Researcher: The target is a Cupin 2 conserved barrel domain-containing protein from Actinomycetes.

Target sequence: MTADSEADGALPRKLGNTAELTAAPIETADVAWKLELGDRHLDSNLIRLAPHGSIAAHTGGEVDVLVHVLAGSGTVGAESGDISVGAGDLLWLPRFSKRSFTAGEQGLSYLTVHTHREASLTIEPFDGDRGR

Starting minibinder: MKITFTGFSKENQKELLKILLKMIKDEKKEGKPLNKGDFEVRAYSLDFSPGVIDKAYELLLKLKEETKDKKDFSVEDYLR

Predicted complex (target, then binder):
């Protein structure tokens, strides 16, 4: 499989099935699936919130996000006011917008798509200048 | 420790650190254990790639250890 693995992003392929990816129950929240192909222009994640679960208000990144609600219902708190969402809905989240998510009684599952970001995080344990 | 952010706006750096420190503080104050799924959905909501999220989870665990004996700490302590 080495040649196929190195070329996975270069050839069309099925990535999965969202009903199958979300079949197992969750306790509070998870990322049920994420796009992990190597060289890519897009990121995509399948997010699940258990009933009444929430994501507190936050400011999004430097990318616009398309959201497709796969199942359940909820409320997206936005700068423009609360937006009710349910299965099948498409939601637009512009770059740098403030938003929150609250799942309803059936939980909330949604797929996000945005451009891939060139970002990194480095953690160094070095503290030599303080070492007197 | 030293934390270097590349390709993060100042606002995104602040938002990520707020998530990390809040989770640590909630565990300390309320006994809510750190939950990776809860962390991941919040971190992915800032629109980062999986590799960045994995590194951010590593940072969460290191910050928990670094702050275990501190009473006060804030985003300002780690943001430049």
């Amino acid at each position: 499989m080495t040649a196929d693995s190195e070329a996975d992003g270069a050839l069309p392929r099925k990535l999965g099935n969202t009903a199958e990816l979300t079949a197992a129950p969750i306790e509070t929240a998870d990322v049920a699936w994420k796009l992990e192909l190597g060289d890519r222009h897009l990121d995509s994640n399948l997010i699940r919130l258990a009933p009444h679960g929430s994501i507190a208000a936050h400011t999004g990144g430097e990318v616009d996000v398309l959201v497709h609600v796969l199942a359940g219902s909820g409320t997206v708190g936005a700068e423009s006011g609360d937006i009710s969402v349910g299965a099948g809905d498409l939601l637009w989240l512009p770059r740098f917008s403030k938003r929150s998510f609250t799942a309803g009684e059936q939980g909330l599952s949604y797929l996000t798509v945005h451009t891939h970001r060139e970002a990194s995080l480095t953690i160094e344990p070095f503290d030599g200048d303080r070492g007197r | 420790m030293k934390i270097t952010f590349t390709g993060f706006s100042k606002e995104n750096q602040k938002e990520l650190l707020k998530i990390l420190l809040k989770m640590i503080k909630d565990e300390k104050k309320e006994g809510k254990p750190l939950n990776k799924g809860d962390f991941e959905v919040r971190a992915y909501s800032l629109d980062f790639s999986p590799g960045v999220i994995d590194k951010a989870y590593e940072l969460l665990l290191k910050l928990k250890e670094e702050t275990k004996d501190k009473k006060d700490f804030s985003v300002e302590d780690y943001l430049r």

Modeller: All structures and outcomes here are computed predictions, and none has been confirmed by experiment.

Researcher: With the starting binder as the reference, what do valine in place of its Thr4 and serine in place of its Lys62 do?

Modeller: This mutant is predicted to bind about as tightly, so the reference stays. Val4, in the binder's strand, keeps the backbone hydrogen bond to target Thr122 and adds packing against target Glu124. In helix 3, Ser62 and Glu58 lose contact with target Ile123, so gain and loss may cancel.

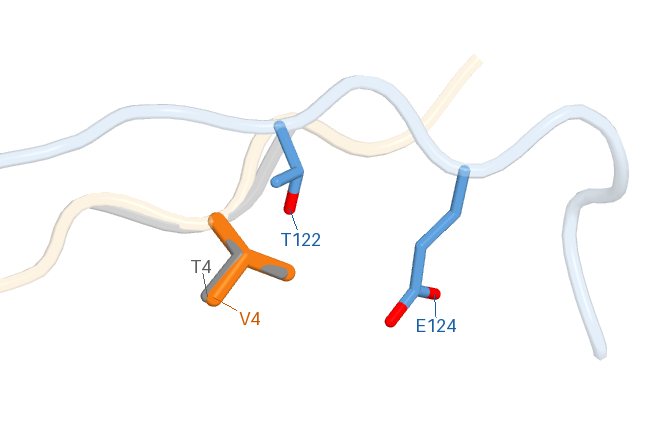
Valine in place of Thr4 near target Thr122 and Glu124, with the old side chain gray, the new one orange and target residues blue. Dashes in these pictures mark polar contacts in a single prediction; some don't hold up in repeat predictions, and the text doesn't count them.

Researcher: What about asparagine in place of Asp38 and glutamine in place of Lys55?

Modeller: That pair is predicted to bind much more weakly. Asn38 in helix 2 still hydrogen-bonds to target Thr28, and Gln55 in helix 3 stays against target Leu121, adding a bond to its backbone. The cost may lie elsewhere, as hydrogen bonds to target Thr59 and Ser54 disappear.

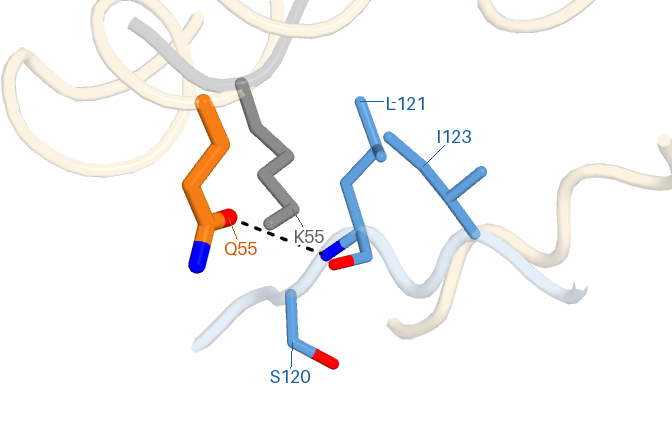
Glutamine in place of Lys55, with target Ser120, Leu121 and Ile123.

Researcher: And lysine in place of Thr6, with aspartate in place of Asn12?

Modeller: The mutant is predicted to bind more tightly and becomes the reference. Lys6 preserves the strand's backbone bond to target Ser120. In helix 1, Asp12 turns a hydrogen bond with target Arg117 into a salt bridge. That charge pairing plausibly helps, though neither replacement appears alone, and binder Met1 and Glu66 also gain contact with target Phe126.

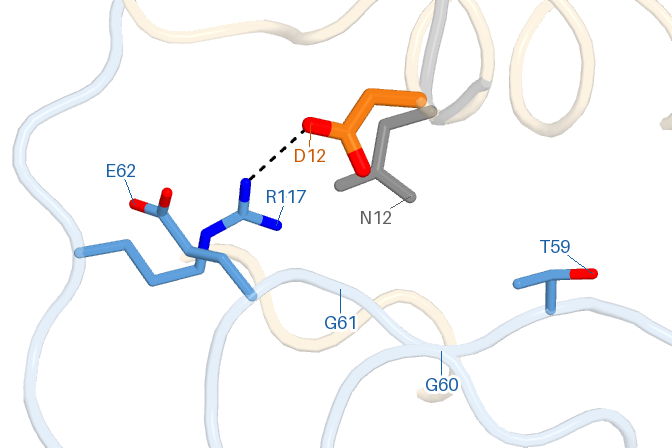
Aspartate in place of Asn12, with target Arg117 and Thr59 through Glu62.

Researcher: How does phenylalanine in place of both Asp38 and Val41 fare?

Modeller: It is predicted to bind far more weakly. Val41 in helix 2 normally nestles among target Ala29, Asp30, Ile47 and Ile55. An aromatic ring may not fit there, but the mutant has no reliable placement to show this.

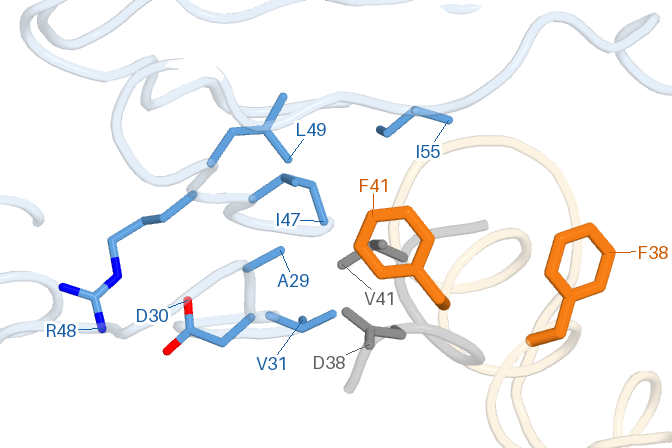
Phenylalanine in place of Val41 and Asp38, near target Ala29, Asp30, Ile47 and Ile55.

Researcher: What about glutamate in place of Asp38 and leucine in place of Val41?

Modeller: This too is predicted to bind much more weakly. Glu38 loses the bond to target Thr28, and Leu41 keeps only target Ala29 among valine's partners. Each replacement preserves the chemistry but adds a carbon, suggesting that size matters here.

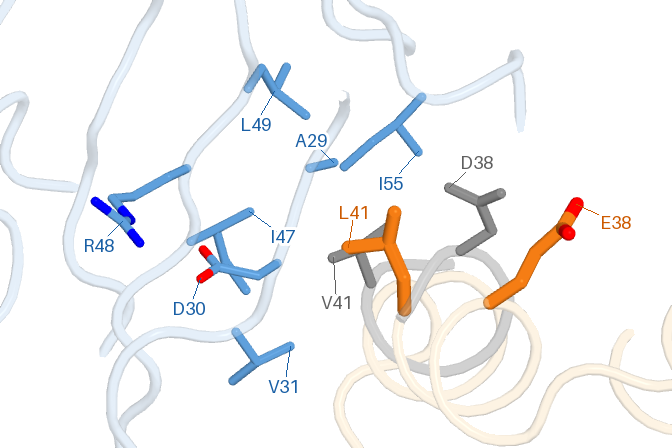
Leucine in place of Val41 and glutamate in place of Asp38, near target Ala29, Ile47 and Ile55.

Researcher: And phenylalanine in place of Lys18, with tyrosine in place of Asp38?

Modeller: Much weaker binding is predicted. Position 18 in helix 1 has no lasting target contact either way. Tyr38 gives up the bond to target Thr28 and only grazes target Ala29 and Ser54, so its ring seems a poor substitute for a short polar group.

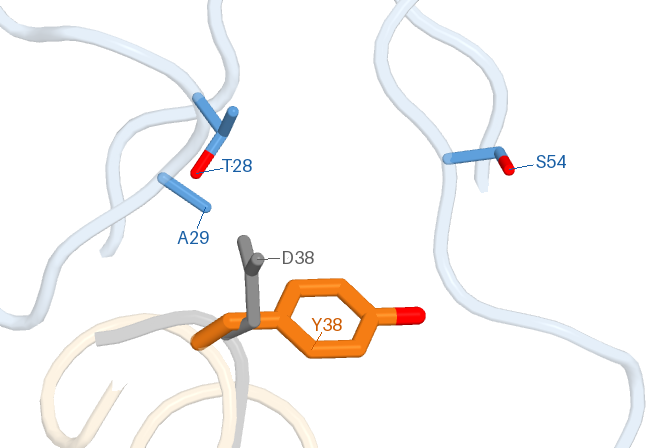
Tyrosine in place of Asp38, with target Thr28, Ala29 and Ser54.

Researcher: What comes of serine in place of Lys6 and isoleucine in place of Gly7?

Modeller: The mutant is predicted to bind far more weakly. Ser6 adds hydrogen bonds to target Ser120, and Ile7 rests against target Glu118 and Ala119, while binder Glu11 leaves target Thr59. These contacts hardly explain the drop; perhaps the loop after the strand needs glycine's flexibility.

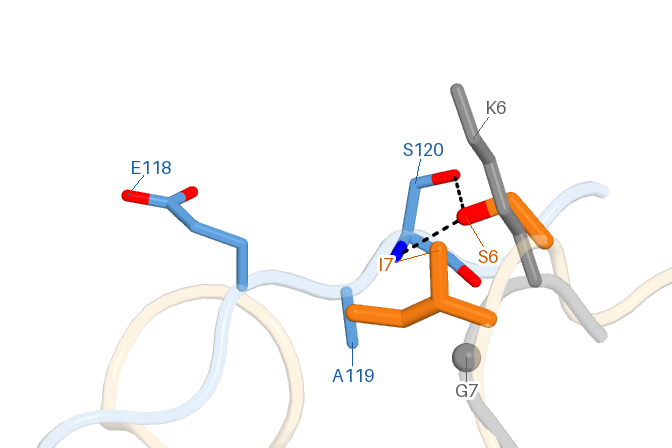
Serine in place of Lys6 and isoleucine in place of Gly7, with target Glu118, Ala119 and Ser120.

Researcher: How about tyrosine in place of Glu15 and glutamate in place of Asn35?

Modeller: This pair is predicted to bind much more weakly, with no dependable pose. In the reference, Glu15 in helix 1 lies against target His58 and hydrogen-bonds to target Thr59, whereas loop residue Asn35 only brushes the target. Losing Glu15 seems the likelier cause.

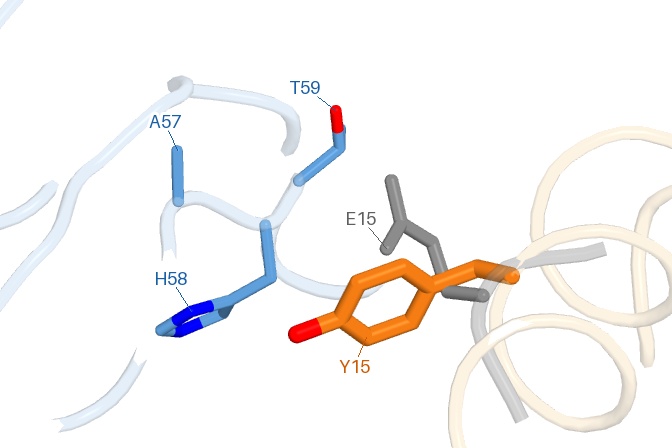
Tyrosine in place of Glu15, laid onto the reference pose beside target Ala57, His58 and Thr59.

Researcher: And leucine in place of Asp38, with glutamate in place of Phe48?

Modeller: Predicted binding is far weaker, and the pose is uncertain. Leucine's side chain cannot hydrogen-bond to target Thr28, and glutamate removes the ring that rests on target Arg117 from the loop after helix 2. Either could matter.

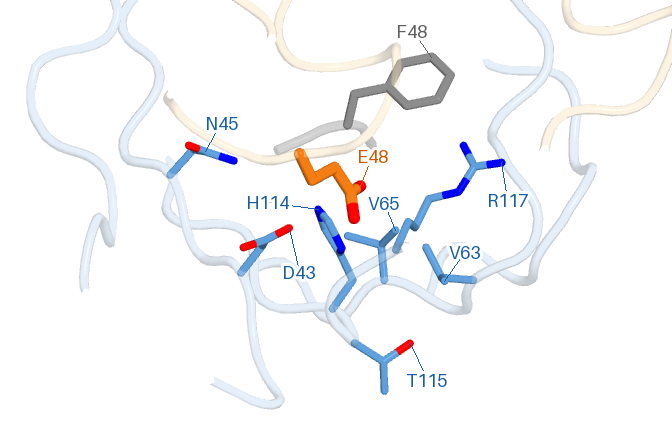
Glutamate in place of Phe48, laid onto the reference pose near target Val63, His114 and Arg117.

Researcher: What do glutamine in place of Tyr44 and aspartate in place of Phe48 do?

Modeller: The mutant is predicted to bind much more weakly and cannot be placed reliably. Tyr44 in helix 2 normally covers target Val31, Lys34 and Asn45. Smaller polar side chains probably cannot supply the broad packing surfaces of the two rings.

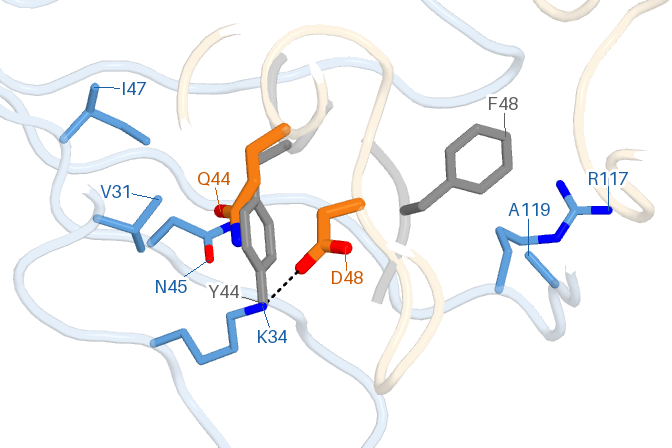
Glutamine in place of Tyr44 and aspartate in place of Phe48, near target Val31, Lys34, Asn45 and Arg117.

Researcher: What about arginine in place of Phe48 and leucine in place of Lys55?

Modeller: Again the mutant is predicted to bind far more weakly, with its position unresolved. Arg48 might repel target Arg117, and branched Leu55 might fit target Leu121 less well than lysine's flexible chain. Their effects cannot be separated.

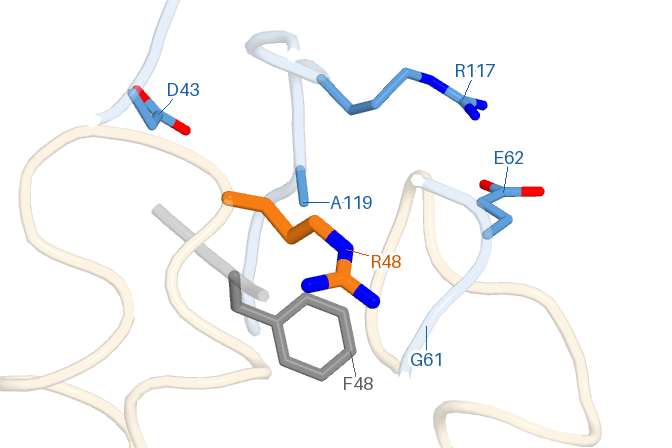
Arginine in place of Phe48, near target Asp43, Glu62 and Arg117.

Researcher: And lysine in place of Gly37, with methionine in place of Leu46?

Modeller: This helix 2 mutant is predicted to bind much more weakly. Lys37, like the glycine, hardly reaches the target. Met46 keeps a backbone bond to target Arg117 but loses leucine's packing against target His58. Contacts with target Thr28 and Ile47 also go, suggesting that the helix shifts.

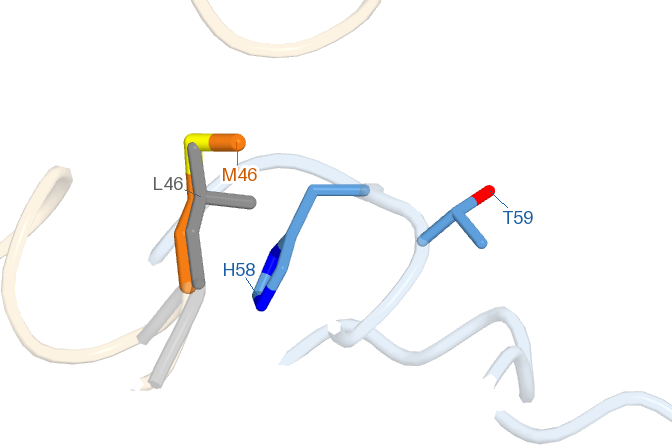
Methionine in place of Leu46, with target His58 and Thr59.

Researcher: How do glutamate in place of Thr4 and lysine in place of Asp12 fare?

Modeller: The mutant is predicted to bind far more weakly. Glu4 retains the backbone bond to target Thr122. Lys12 trades the salt bridge with target Arg117 for a hydrogen bond to the backbone of target Thr59, consistent with a preference for negative charge at position 12.

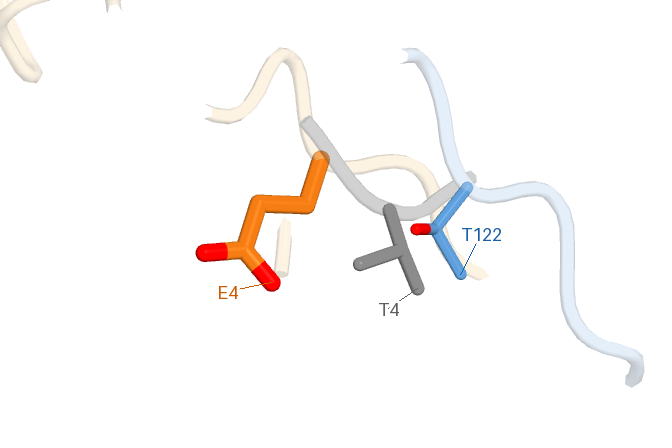
Glutamate in place of Thr4, with target Thr122.

Researcher: What about glutamine in place of Met1 and lysine in place of Glu40?

Modeller: Much weaker binding is predicted, without a trustworthy pose. In the reference, terminal Met1 lies against target Phe126, and Glu40 in helix 2 skims target Val31 and Lys34. Repulsion between the two lysines is one possible cause.

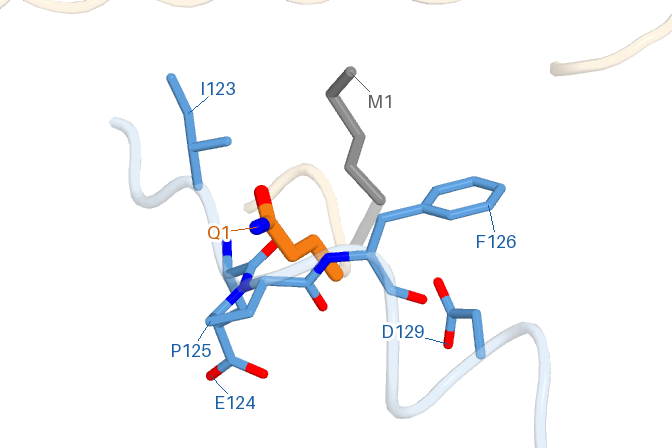
Glutamine in place of Met1, laid onto the reference pose near target Ile123, Glu124 and Phe126.

Researcher: And histidine in place of Asp38, with glutamine in place of Glu40?

Modeller: This mutant is also predicted to bind much more weakly. His38 loses the bond to target Thr28, and Gln40 no longer brushes target Lys34. Removing both acids may cost electrostatic attraction along with that hydrogen bond.

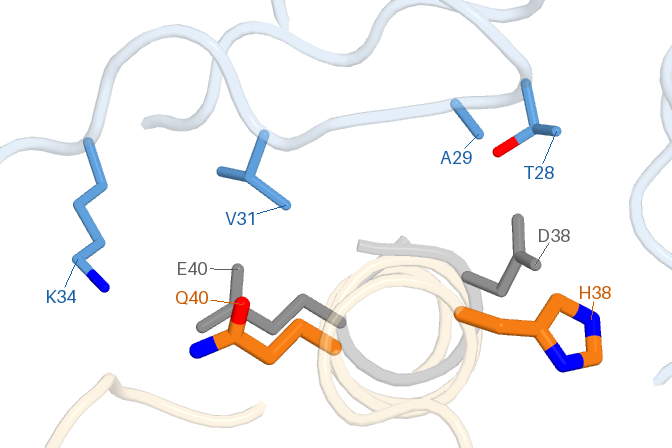
Glutamine in place of Glu40 and histidine in place of Asp38, with target Thr28, Ala29, Val31 and Lys34.

Researcher: What comes of valine in place of Thr4 and glutamine in place of Arg42?

Modeller: The mutant is predicted to bind more tightly and becomes the reference. Val4 again adds packing against target Glu124. Gln42 in helix 2 keeps arginine's bond to the backbone of target Ser54, adds one to that of Ala56 and rests against the intervening Ile55. Binder Val41 also reaches target Leu49, although contacts with target Phe126 go. Since Val4 brought no gain alongside Ser62, glutamine's shorter, neutral side chain may matter more, but it is never tested alone.

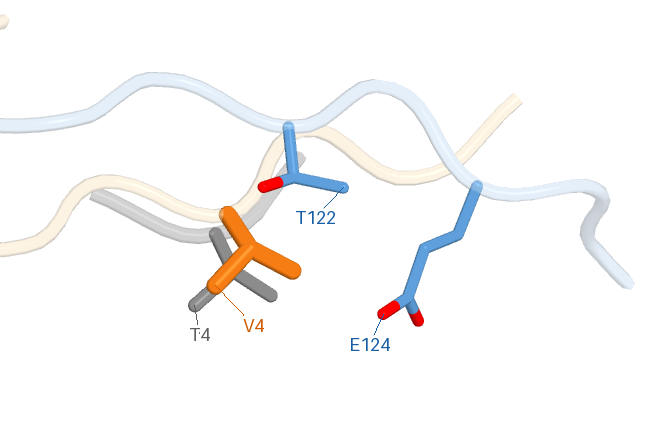
Valine in place of Thr4, with target Thr122 and Glu124.

Researcher: How about glutamate in place of Leu16 and methionine in place of Lys62?

Modeller: That pair is predicted to bind far more weakly. Met62 preserves the packing against target Ile123. Glu16 in helix 1 loses leucine's faint contact with target Leu121, while binder Asp12 loses its salt bridge and binder Glu15 leaves target His58. A charge at this formerly hydrophobic position may unsettle the helix.

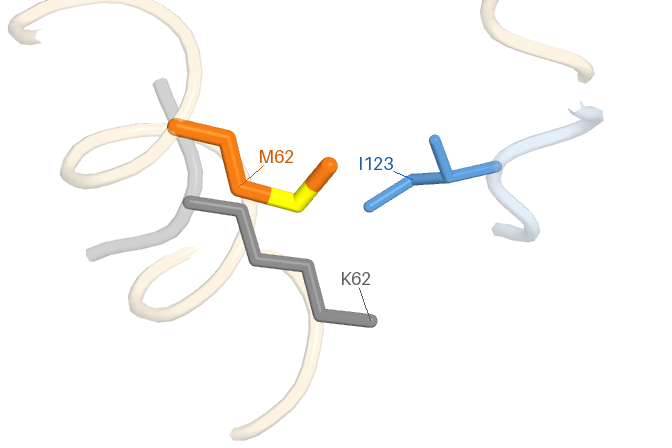
Methionine in place of Lys62, with target Ile123.

Researcher: And arginine in place of Lys22, with asparagine in place of Asp38?

Modeller: Predicted binding is essentially unchanged, so the reference stays. Arg22 in helix 1 gains only a glancing contact with target Ala56. Asn38 remains near target Thr28 without the hydrogen bond, suggesting that neither this bond nor the charge is essential. That casts suspicion on Gln55 in the earlier Asn38 mutant, though the backgrounds differ.

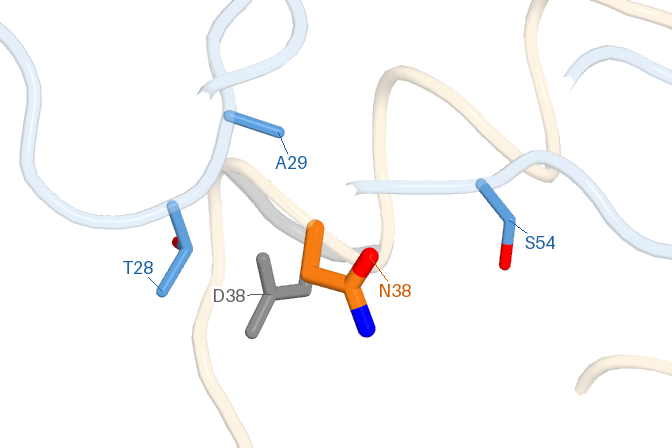
Asparagine in place of Asp38, with target Thr28, Ala29 and Ser54.

Researcher: Which design is best overall?

Modeller: The one with valine in place of Thr4, lysine in place of Thr6, aspartate in place of Asn12 and glutamine in place of Arg42. It is predicted to bind more tightly than the starting binder, with a confidently modelled interface.

Final sequence: MKIVFKGFSKEDQKELLKILLKMIKDEKKEGKPLNKGDFEVQAYSLDFSPGVIDKAYELLLKLKEETKDKKDFSVEDYLR

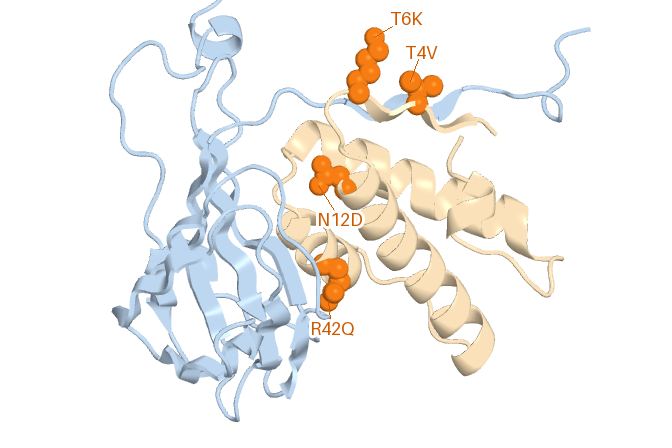
The whole final complex, with the target pale blue, the binder pale orange and side chains that differ from the start as orange spheres.

Researcher: What does this target want from a binder?

Modeller: The predictions favor a binder strand whose positions 2, 4 and 6 pair through the backbone with target Glu124, Thr122 and Ser120, while binder Phe5 and helix 3 cover target Leu121 and Ile123. In helix 1, they favor aspartate at 12 facing target Arg117 and glutamate at 15 beside target His58 and Thr59.

In helix 2 and the following loop, they favor a short polar residue at 38, an acid at 40 near target Lys34, compact valine at 41, glutamine at 42, leucine at 46 and aromatic rings at 44 and 48. Binder Asp47, never replaced, forms a salt bridge with target Arg99.

They argue against larger side chains at 7, 38 and 41, positive charge at 12 or 40, charged residues at 16 or 48, and replacing Lys55. Because every mutant carries two replacements, each of these preferences remains an inference.